The target is a non-specific serine/threonine protein kinase from Halomonas.

Target sequence: MNQTKLCQDTRARSSLPKKEALRRHHLAQTLRMPLKKKPSALNADTYALNWQQEMIVIKDCRYRPKLAHPLIRWLLRRECKAYQRLYGTELVPEWLGWLDKDAFMLRYVPSIPISKLDTRQLIQANLKLQKSVEILHERRLFHMDLRSGGNILVAPGGRVYLVDLASMVKLKPWAVPFAWCFRRWDEYGLQKWRRRVISLLAAQK

Starting nanobody, numbered sequentially along the chain: QVQLQESGGGLVQAGGSLRLSCAASGSISDIYFLTWYRQAPGKQREWVATMDSEGRTSYASSVEGRFTLSRDNAKNTVYLQMNSLKPEDTAVYYCNLLQGYHSYWGQGTQVTVSS

Backbone model:
């Protein structure tokens, strides 16, 4: 499937190819839960909804301030490209295509607060996160916002997903000598997360 | 953090009614989804109904008209009134709270509908 057809697929990804695809006009008829209370003026709205038994996350710039809208749409498209680059890797939530020109869709990840994980799950999540970041860096991709703990989702079973890819940078092959700066920035984010895990392990009961 | 406690499950004959309760305690946001899921043996977990923080509700087509969500804000409890129960409604029912990016789950309560 070429990238254009994947980007333009209007049907939700499911085992039933004849399911009705989610469209913009359906949003008025669904409950939508904002995942962030107060997005900044330049960020898209991020919300979750249920569509035909599947939870979907939508990143949507349609209703953002009109003055900044072209910039917000450009940033949204840049972020969408980051999810597309990682399609099939299981490092990020599955990209489900565009809703329309102003919104794209991701599969919902049922994230568990790491304070609810047992010792084994905490260790597994930490190792999986380190491996996931190594895979990104091998592809010359740098998340650049891992210092925010909310950008690391832990699913049941200890699987880890990275979200909020708006800051992601892909280095060209000729820029590889500068990769150490970008790697170090992501590694600082990992250190912050690791300290949280160590604190939780020390508090074990 | 948030703890959820389901109650109200049990055995009932087809056509009967049950009311499930999901009591929430802890740091509850002013913006959330409270959702009931169910899982029958050997099947995938199925979405049943959702109530948002404003009290708006949405139901799966298989239960619409038979199940009703309601809320008691003083007790931080959401109720699922299940009427006209069918054997296919037999499952473990789970309460889920979504606030921010985090999902919190209760332990589940068994509902069995005999024919």
């Amino acid at each position: 499937m070429n990238q254009t057809k994947l980007c333009q697929d209007t049907r939700a990804r499911s085992s039933l190819p004849k399911k009705e695809a989610l469209r913009r006009h359906h949003l008025a008829q669904t409950l939508r839960m904002p995942l962030k209370k107060k997005p900044s003026a330049l960020n898209a709205d991020t919300y979750a909804l249920n569509w035909q038994q599947e939870m979907i996350v939508i990143k949507d710039c349609r209703y953002r301030p009109k003055l900044a809208h072209p910039l917000i749409r450009w940033l949204l498209r840049r972020e969408c490209k980051a999810y597309q680059r990682l399609y099939g890797t299981e490092l990020v939530p599955e990209w489900l295509g565009w809703l329309d020109k102003d919104a794209f869709m991701l599969r919902y990840v049922p994230s568990i607060p790491i304070s609810k994980l047992d010792t084994r799950q905490l260790i597994q999540a930490n190792l999986k996160l380190q491996k996931s970041v190594e895979i990104l860096h091998e592809r010359r991709l740098f998340h650049m916002d891992l210092r925010s703990g909310g950008n690391i989702l832990v699913a049941p079973g200890g699987r880890v997903y990275l979200v909020d890819l708006a800051s992601m940078v892909k280095l060209k092959p000729w820029a590889v000598p500068f990769a150490w700066c970008f790697r170090r920035w992501d590694e600082y984010g990992l250190q912050k997360w690791r300290r949280r895990v160590i604190s939780l392990l020390a508090a074990q009961k | 953090q948030v703890q959820l406690q389901e109650s109200g499950g049990g055995l009932v004959q087809a056509g009967g009614s049950l009311r499930l309760s999901c009591a929430a305690s802890g740091s509850i946001s002013d913006i959330y989804f409270l959702t009931w899921y169910r899982q029958a043996p050997g099947k995938q977990r199925e979405w049943v109904a959702t109530m948002d923080s404003e009290g708006r509700t949405s139901y799966a087509s298989s239960v619409e008209g038979r199940f009703t969500l309601s809320r008691d804000n003083a007790k931080n409890t959401v109720y699922l009134q299940m009427n006209s129960l069918k054997p296919e409604d037999t499952a473990v029912y789970y309460c889920n709270l979504l606030q921010g990016y985090h999902s919190y789950w209760g332990q589940g309560t068994q509902v069995t509908v005999s024919s």

Every structure and binding outcome here is a computational prediction, not a measurement.

## Variant 1: S29E and G100F

We begin with the binder's Ser29, in CDR1, which grazes the target's Lys37, and Gly100, in CDR3, which grazes Met33 and Leu35. With these replacements, predicted binding falls sharply. No reliable binding arrangement emerges. A ring may not fit where glycine sits, though the added glutamate could also matter.

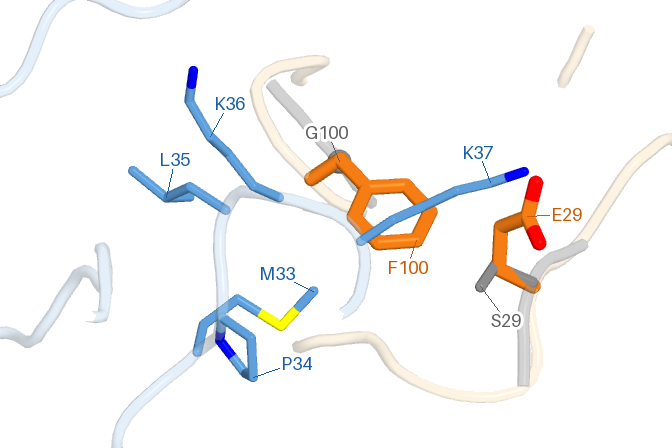
G100F and S29E near the target's Met33, Leu35 and Lys37, with old side chains gray, new ones orange and target residues blue. Throughout, dashed lines are the polar contacts of just the one model drawn; the discussion ignores those that don't recur across predictions.

## Variant 2: F33K and G100F

The starting design remains our parent. G100F now accompanies a replacement of CDR1's Phe33, which rests against the target's Leu31, Arg32 and Met33. Predicted affinity declines steeply, and the model finds no convincing complex. Lysine probably suits this largely greasy patch poorly, but G100F is also suspect.

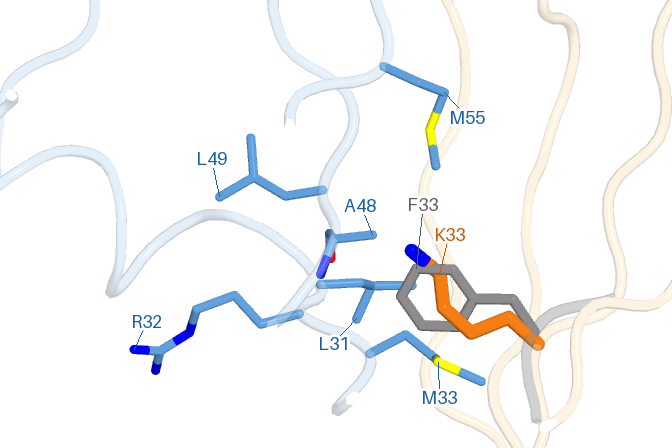
F33K overlaid on the parent's pose, beside the target's Leu31, Arg32 and Met33.

## Variant 3: L98I and S103E

In CDR3, Leu98 contacts the target's Met33 and Tyr108, while Ser103 pairs backbones with its Ser111. This variant is predicted to perform far worse than the parent, and its placement is uncertain. Isoleucine's earlier branch or glutamate's bulk and charge might disturb the loop.

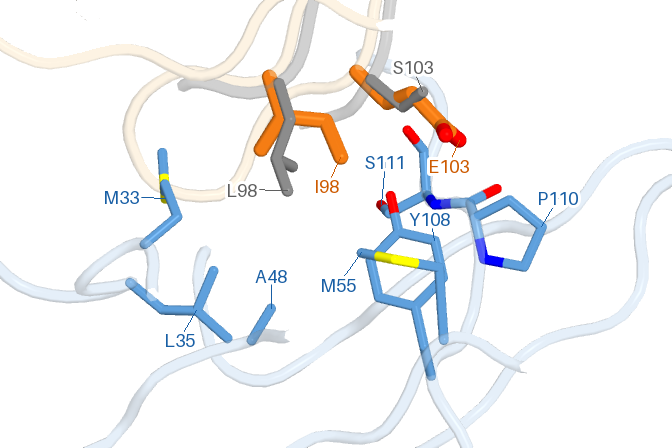
L98I and S103E overlaid on the parent's pose, near the target's Met33, Tyr108 and Ser111.

## Variant 4: S58A and H102F

Ser58, in CDR2, lies against the target's Leu31, and His102, in CDR3, against its Pro113. The replacements appear to impair modelled binding.

Ala58 keeps its contact, and Phe102 spreads across the target's Ser111, Ile112 and Pro113. The binder's Tyr101 gains backbone hydrogen bonds to Tyr108 and Ser111, and its Ser103 meets Pro110. These added contacts leave the decline unexplained.

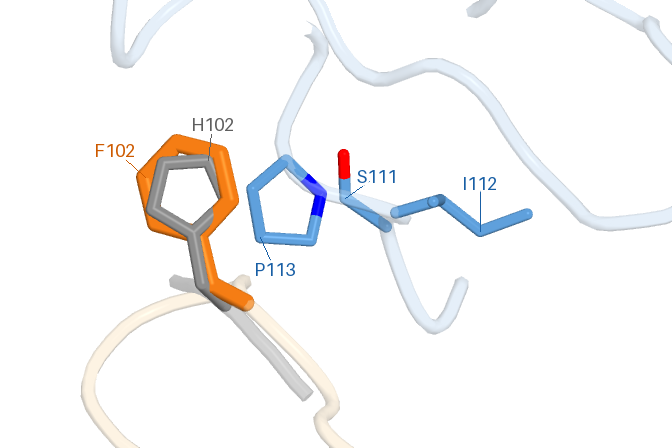
H102F beside the target's Ser111, Ile112 and Pro113.

## Variant 5: F33L and Y104F

Phe33 covers the target's Leu31 to Met33, and CDR3's Tyr104 leans on its Pro113 and Lys116. Predicted binding strength shrinks greatly, with no dependable pose. Both replacements preserve hydrophobic character, so the ring at 33 or the hydroxyl at 104 may matter specifically.

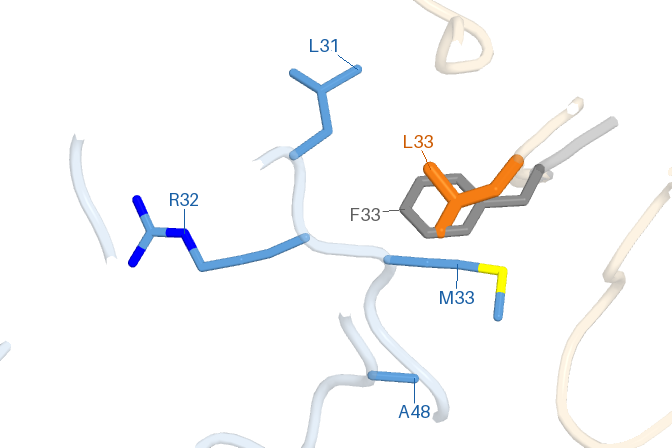
F33L beside the target's Leu31, Arg32 and Met33.

## Variant 6: I31W and T57A

CDR1's Ile31 sits on the target's Pro34, while CDR2's Thr57 only brushes its Leu31. Predicted binding drops a long way, and the binder has no clear placement. Tryptophan may be too bulky, or losing threonine may unsettle CDR2.

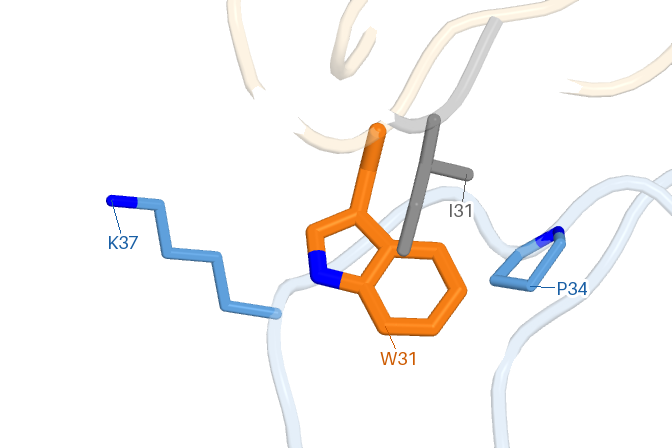
I31W near the target's Pro34 and Lys37.

## Variant 7: F33L and H102Y

Here leucine again replaces the ring against the target's Leu31 to Met33, and tyrosine replaces the histidine on its Pro113. Computed affinity declines heavily, leaving no trustworthy complex. F33L's recurrence suggests it is costly, although tyrosine may contribute.

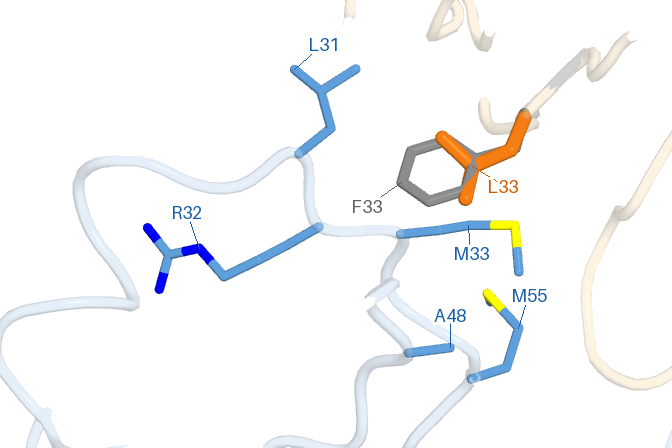
F33L near the target's Leu31, Met33 and Met55.

## Variant 8: F33I and Y104N

These replacements remove two binder rings, one against the target's Leu31 to Met33 and one against Pro113 and Lys116. The variant is predicted to bind far less well than the parent, and no pose is secure. Smaller side chains plausibly leave both surfaces poorly covered.

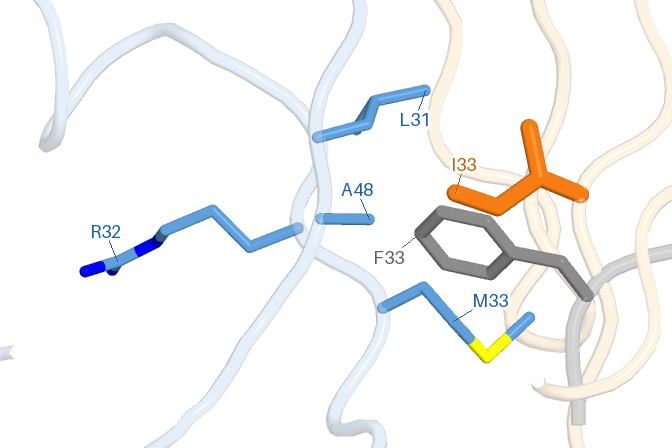
F33I beside the target's Leu31, Arg32 and Met33.

## Variant 9: R56T and Y104R

CDR2's Arg56 skims the target's Leu31, and Tyr104 contacts its Pro113 and Lys116. The pair appears to weaken predicted binding severely, with no credible arrangement. Arginine at 104 would put a positive charge near Lys116, though losing Arg56 could also hurt.

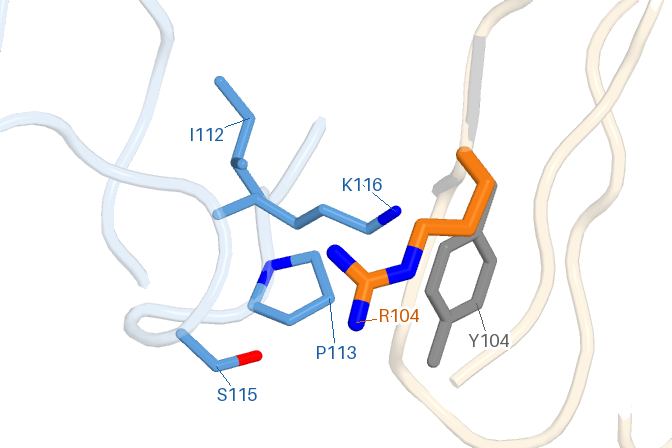
Y104R overlaid on the parent's pose, near the target's Pro113 and Lys116.

## Variant 10: E54A and S103A

CDR2's Glu54 has no lasting target contact, while Ser103 makes the backbone hydrogen bond with the target's Ser111. Predicted binding strength grows, and this variant becomes the parent.

Ala54 still makes no steady contact, and Ala103 keeps the backbone bond. The binder's Gly100 and Tyr101 gain backbone hydrogen bonds to the target's Tyr108, and Tyr101 also pairs backbones with Ser111. Alanine may help seat CDR3, but we cannot separate the two replacements, and similar Tyr101 bonds did not rescue variant 4.

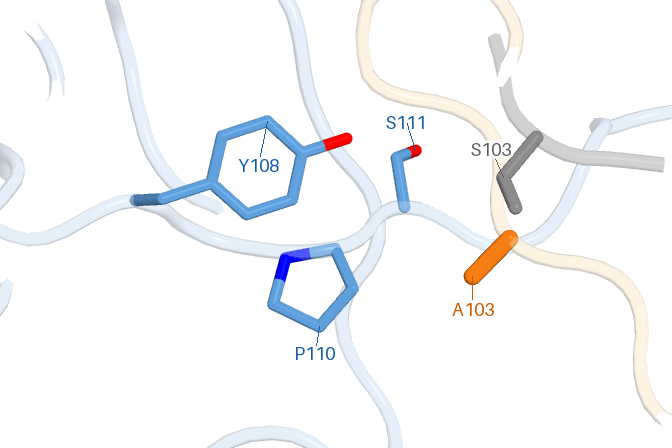
S103A beside the target's Tyr108, Pro110 and Ser111.

## Variant 11: F33L and S58A

In the new parent, Phe33 reaches the target's Met55 as well as Leu31 to Met33, and Ser58 touches Leu31. Predicted binding turns sharply downward, without a reliable pose. S58A was compatible with a defined complex in variant 4, so suspicion falls mainly on losing the ring.

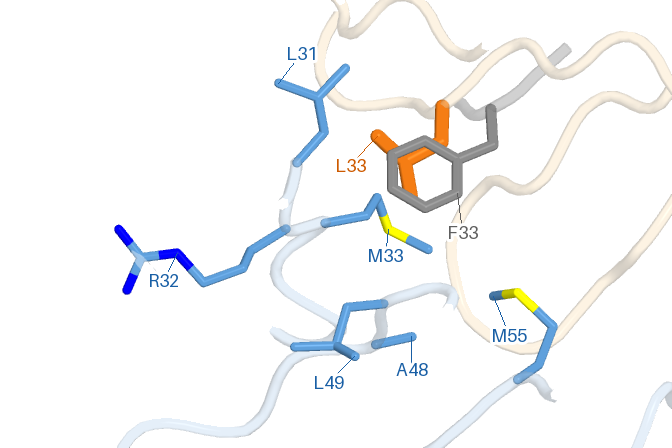
F33L near the target's Leu31, Met33 and Met55.

## Variant 12: R56H and L98N

Arg56 lightly touches the target's Leu31, while Leu98 nestles against its Met33, Met55 and Tyr108. Predicted affinity declines greatly.

The binder shifts. His56 has no steady contact, and Asn98 touches and hydrogen-bonds to Tyr108 but leaves both methionines. The binder's Ile31 gains the target's Leu31 and Met33, Phe33 trades Arg32 for Leu49, and framework Trp47 loses Asn50 and its bond to Gln53. One polar bond probably cannot repay the lost hydrophobic packing.

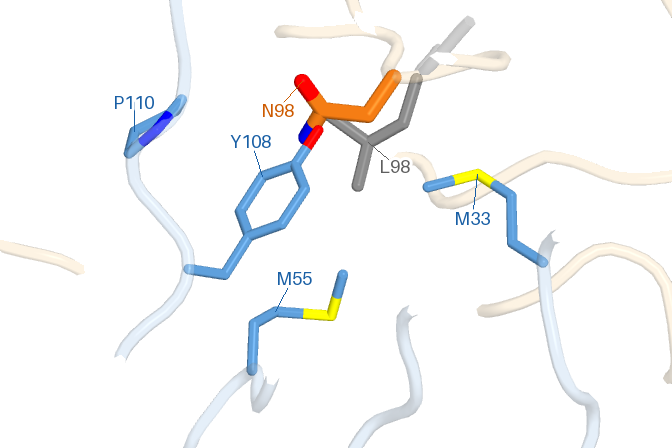
L98N near the target's Met33, Met55 and Tyr108.

## Variant 13: I31Y and D52Y

Ile31 now rests on the target's Lys37, and CDR2's Asp52 just reaches its Leu31. This variant is predicted to perform much worse than the parent.

Tyr31 settles on Pro34 and Tyr52 on Leu31. Meanwhile the binder's Phe33 exchanges Leu31 for Leu49, Trp47 loses Asn50, and Gln1 loses Lys116. The new rings may displace existing contacts.

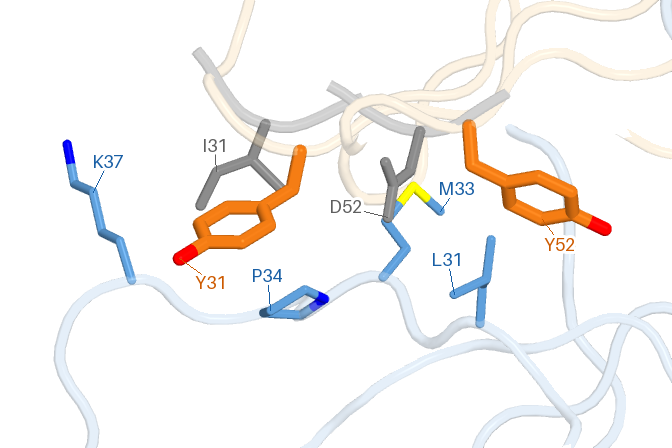
I31Y and D52Y near the target's Leu31, Pro34 and Lys37.

## Variant 14: D52A and A103G

Asp52 is barely in contact with the target's Leu31, and Ala103 pairs backbones with its Ser111. The replacements appear to impair computed binding badly, and no convincing complex forms. Glycine could still make that bond, but may leave CDR3 too flexible; aspartate might also support CDR2's shape.

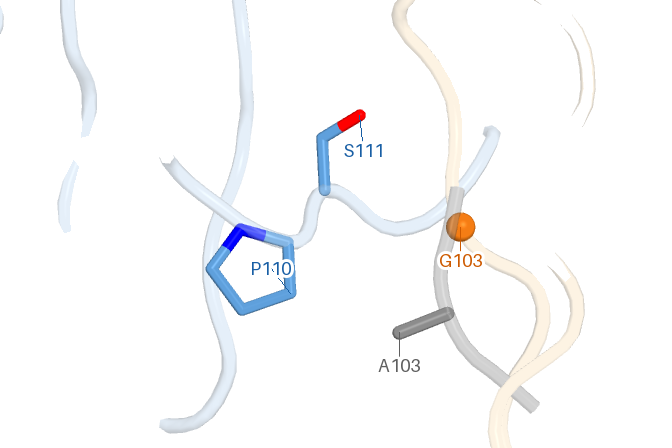
A103G beside the target's Pro110 and Ser111.

## Variant 15: F33V and R56L

Phe33 spans the target's Leu31 to Met33 and Met55, with Arg56 at the fringe of Leu31. Predicted binding strength shrinks drastically, and the pose is unresolved. Valine is probably too short to fill the ring's place, though R56L may share responsibility.

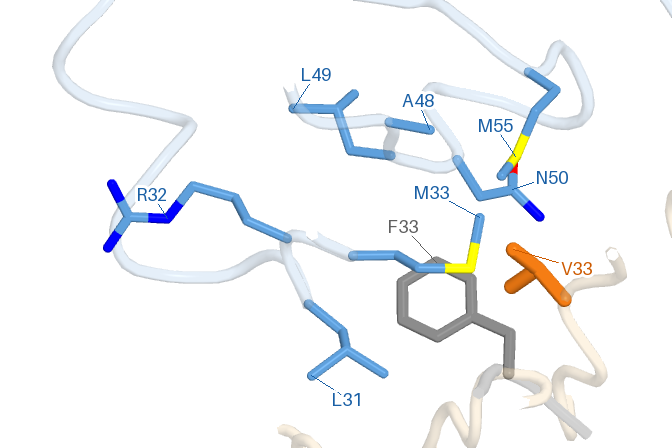
F33V near the target's Leu31, Met33 and Met55.

## Variant 16: S29F and H102L

Ser29 has no persistent target contact in this parent, while His102 lies on the target's Ser111 and Pro113. Predicted binding moves upward, and both replacements are kept.

Phe29 makes no steady contact either, and Leu102 rests on Pro113 alone. The binder's Ile31 gains the target's Leu31 and Met33, Phe33 trades Arg32 for Asn50, and Trp47 loses Asn50 and its bond to Gln53. Leucine may suit proline's nonpolar ring, but Phe29 could help indirectly by reshaping CDR1.

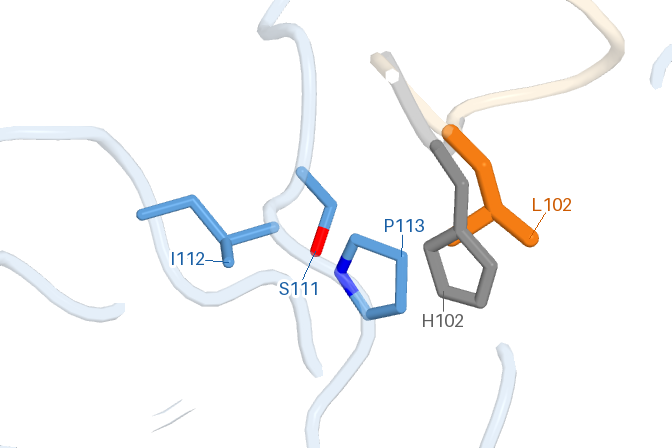
H102L beside the target's Ser111, Ile112 and Pro113.

## What this target wants

Variant 16 is the best design overall. It carries S29F, E54A, H102L and S103A, has a confidently modelled interface, and is predicted to bind far better than the start.

Final sequence: QVQLQESGGGLVQAGGSLRLSCAASGSIFDIYFLTWYRQAPGKQREWVATMDSAGRTSYASSVEGRFTLSRDNAKNTVYLQMNSLKPEDTAVYYCNLLQGYLAYWGQGTQVTVSS

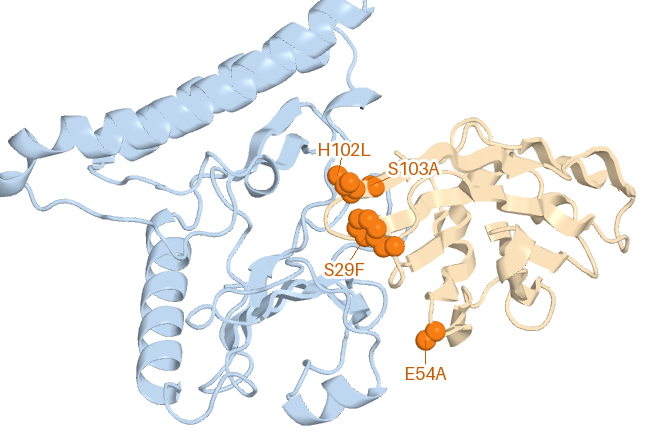
The final complex, with the target pale blue, the binder pale orange and side chains differing from the start as orange spheres.

The predictions favor hydrophobic cover for the target's Leu31, Met33, Met55 and Tyr108, supplied by the binder's Ile31, Phe33 and Leu98. Phenylalanine at 33 has the strongest case, since every variant replacing it loses a reliable pose.

They also favor CDR3 lying along the target's Tyr108 to Pro113. Gly100 hydrogen-bonds through its backbone to Tyr108, while Tyr101 and a small Ala103 pair backbones with Ser111. Tyr101's ring meets Leu35, Leu153 and Val163, and Leu102 and Tyr104 cover Pro113. At the edges, the binder's Arg56 bonds to the target's Gln29 backbone, and its Gln1 and Val2 bond to Ser115 and Lys116.

The predictions discourage large rings at binder positions 31, 52 and 100, phenylalanine or tyrosine at 102, isoleucine or asparagine at 98, glutamate or glycine at 103, and replacing Arg56 or Tyr104. Because the replacements all come in pairs, each individual preference remains an inference.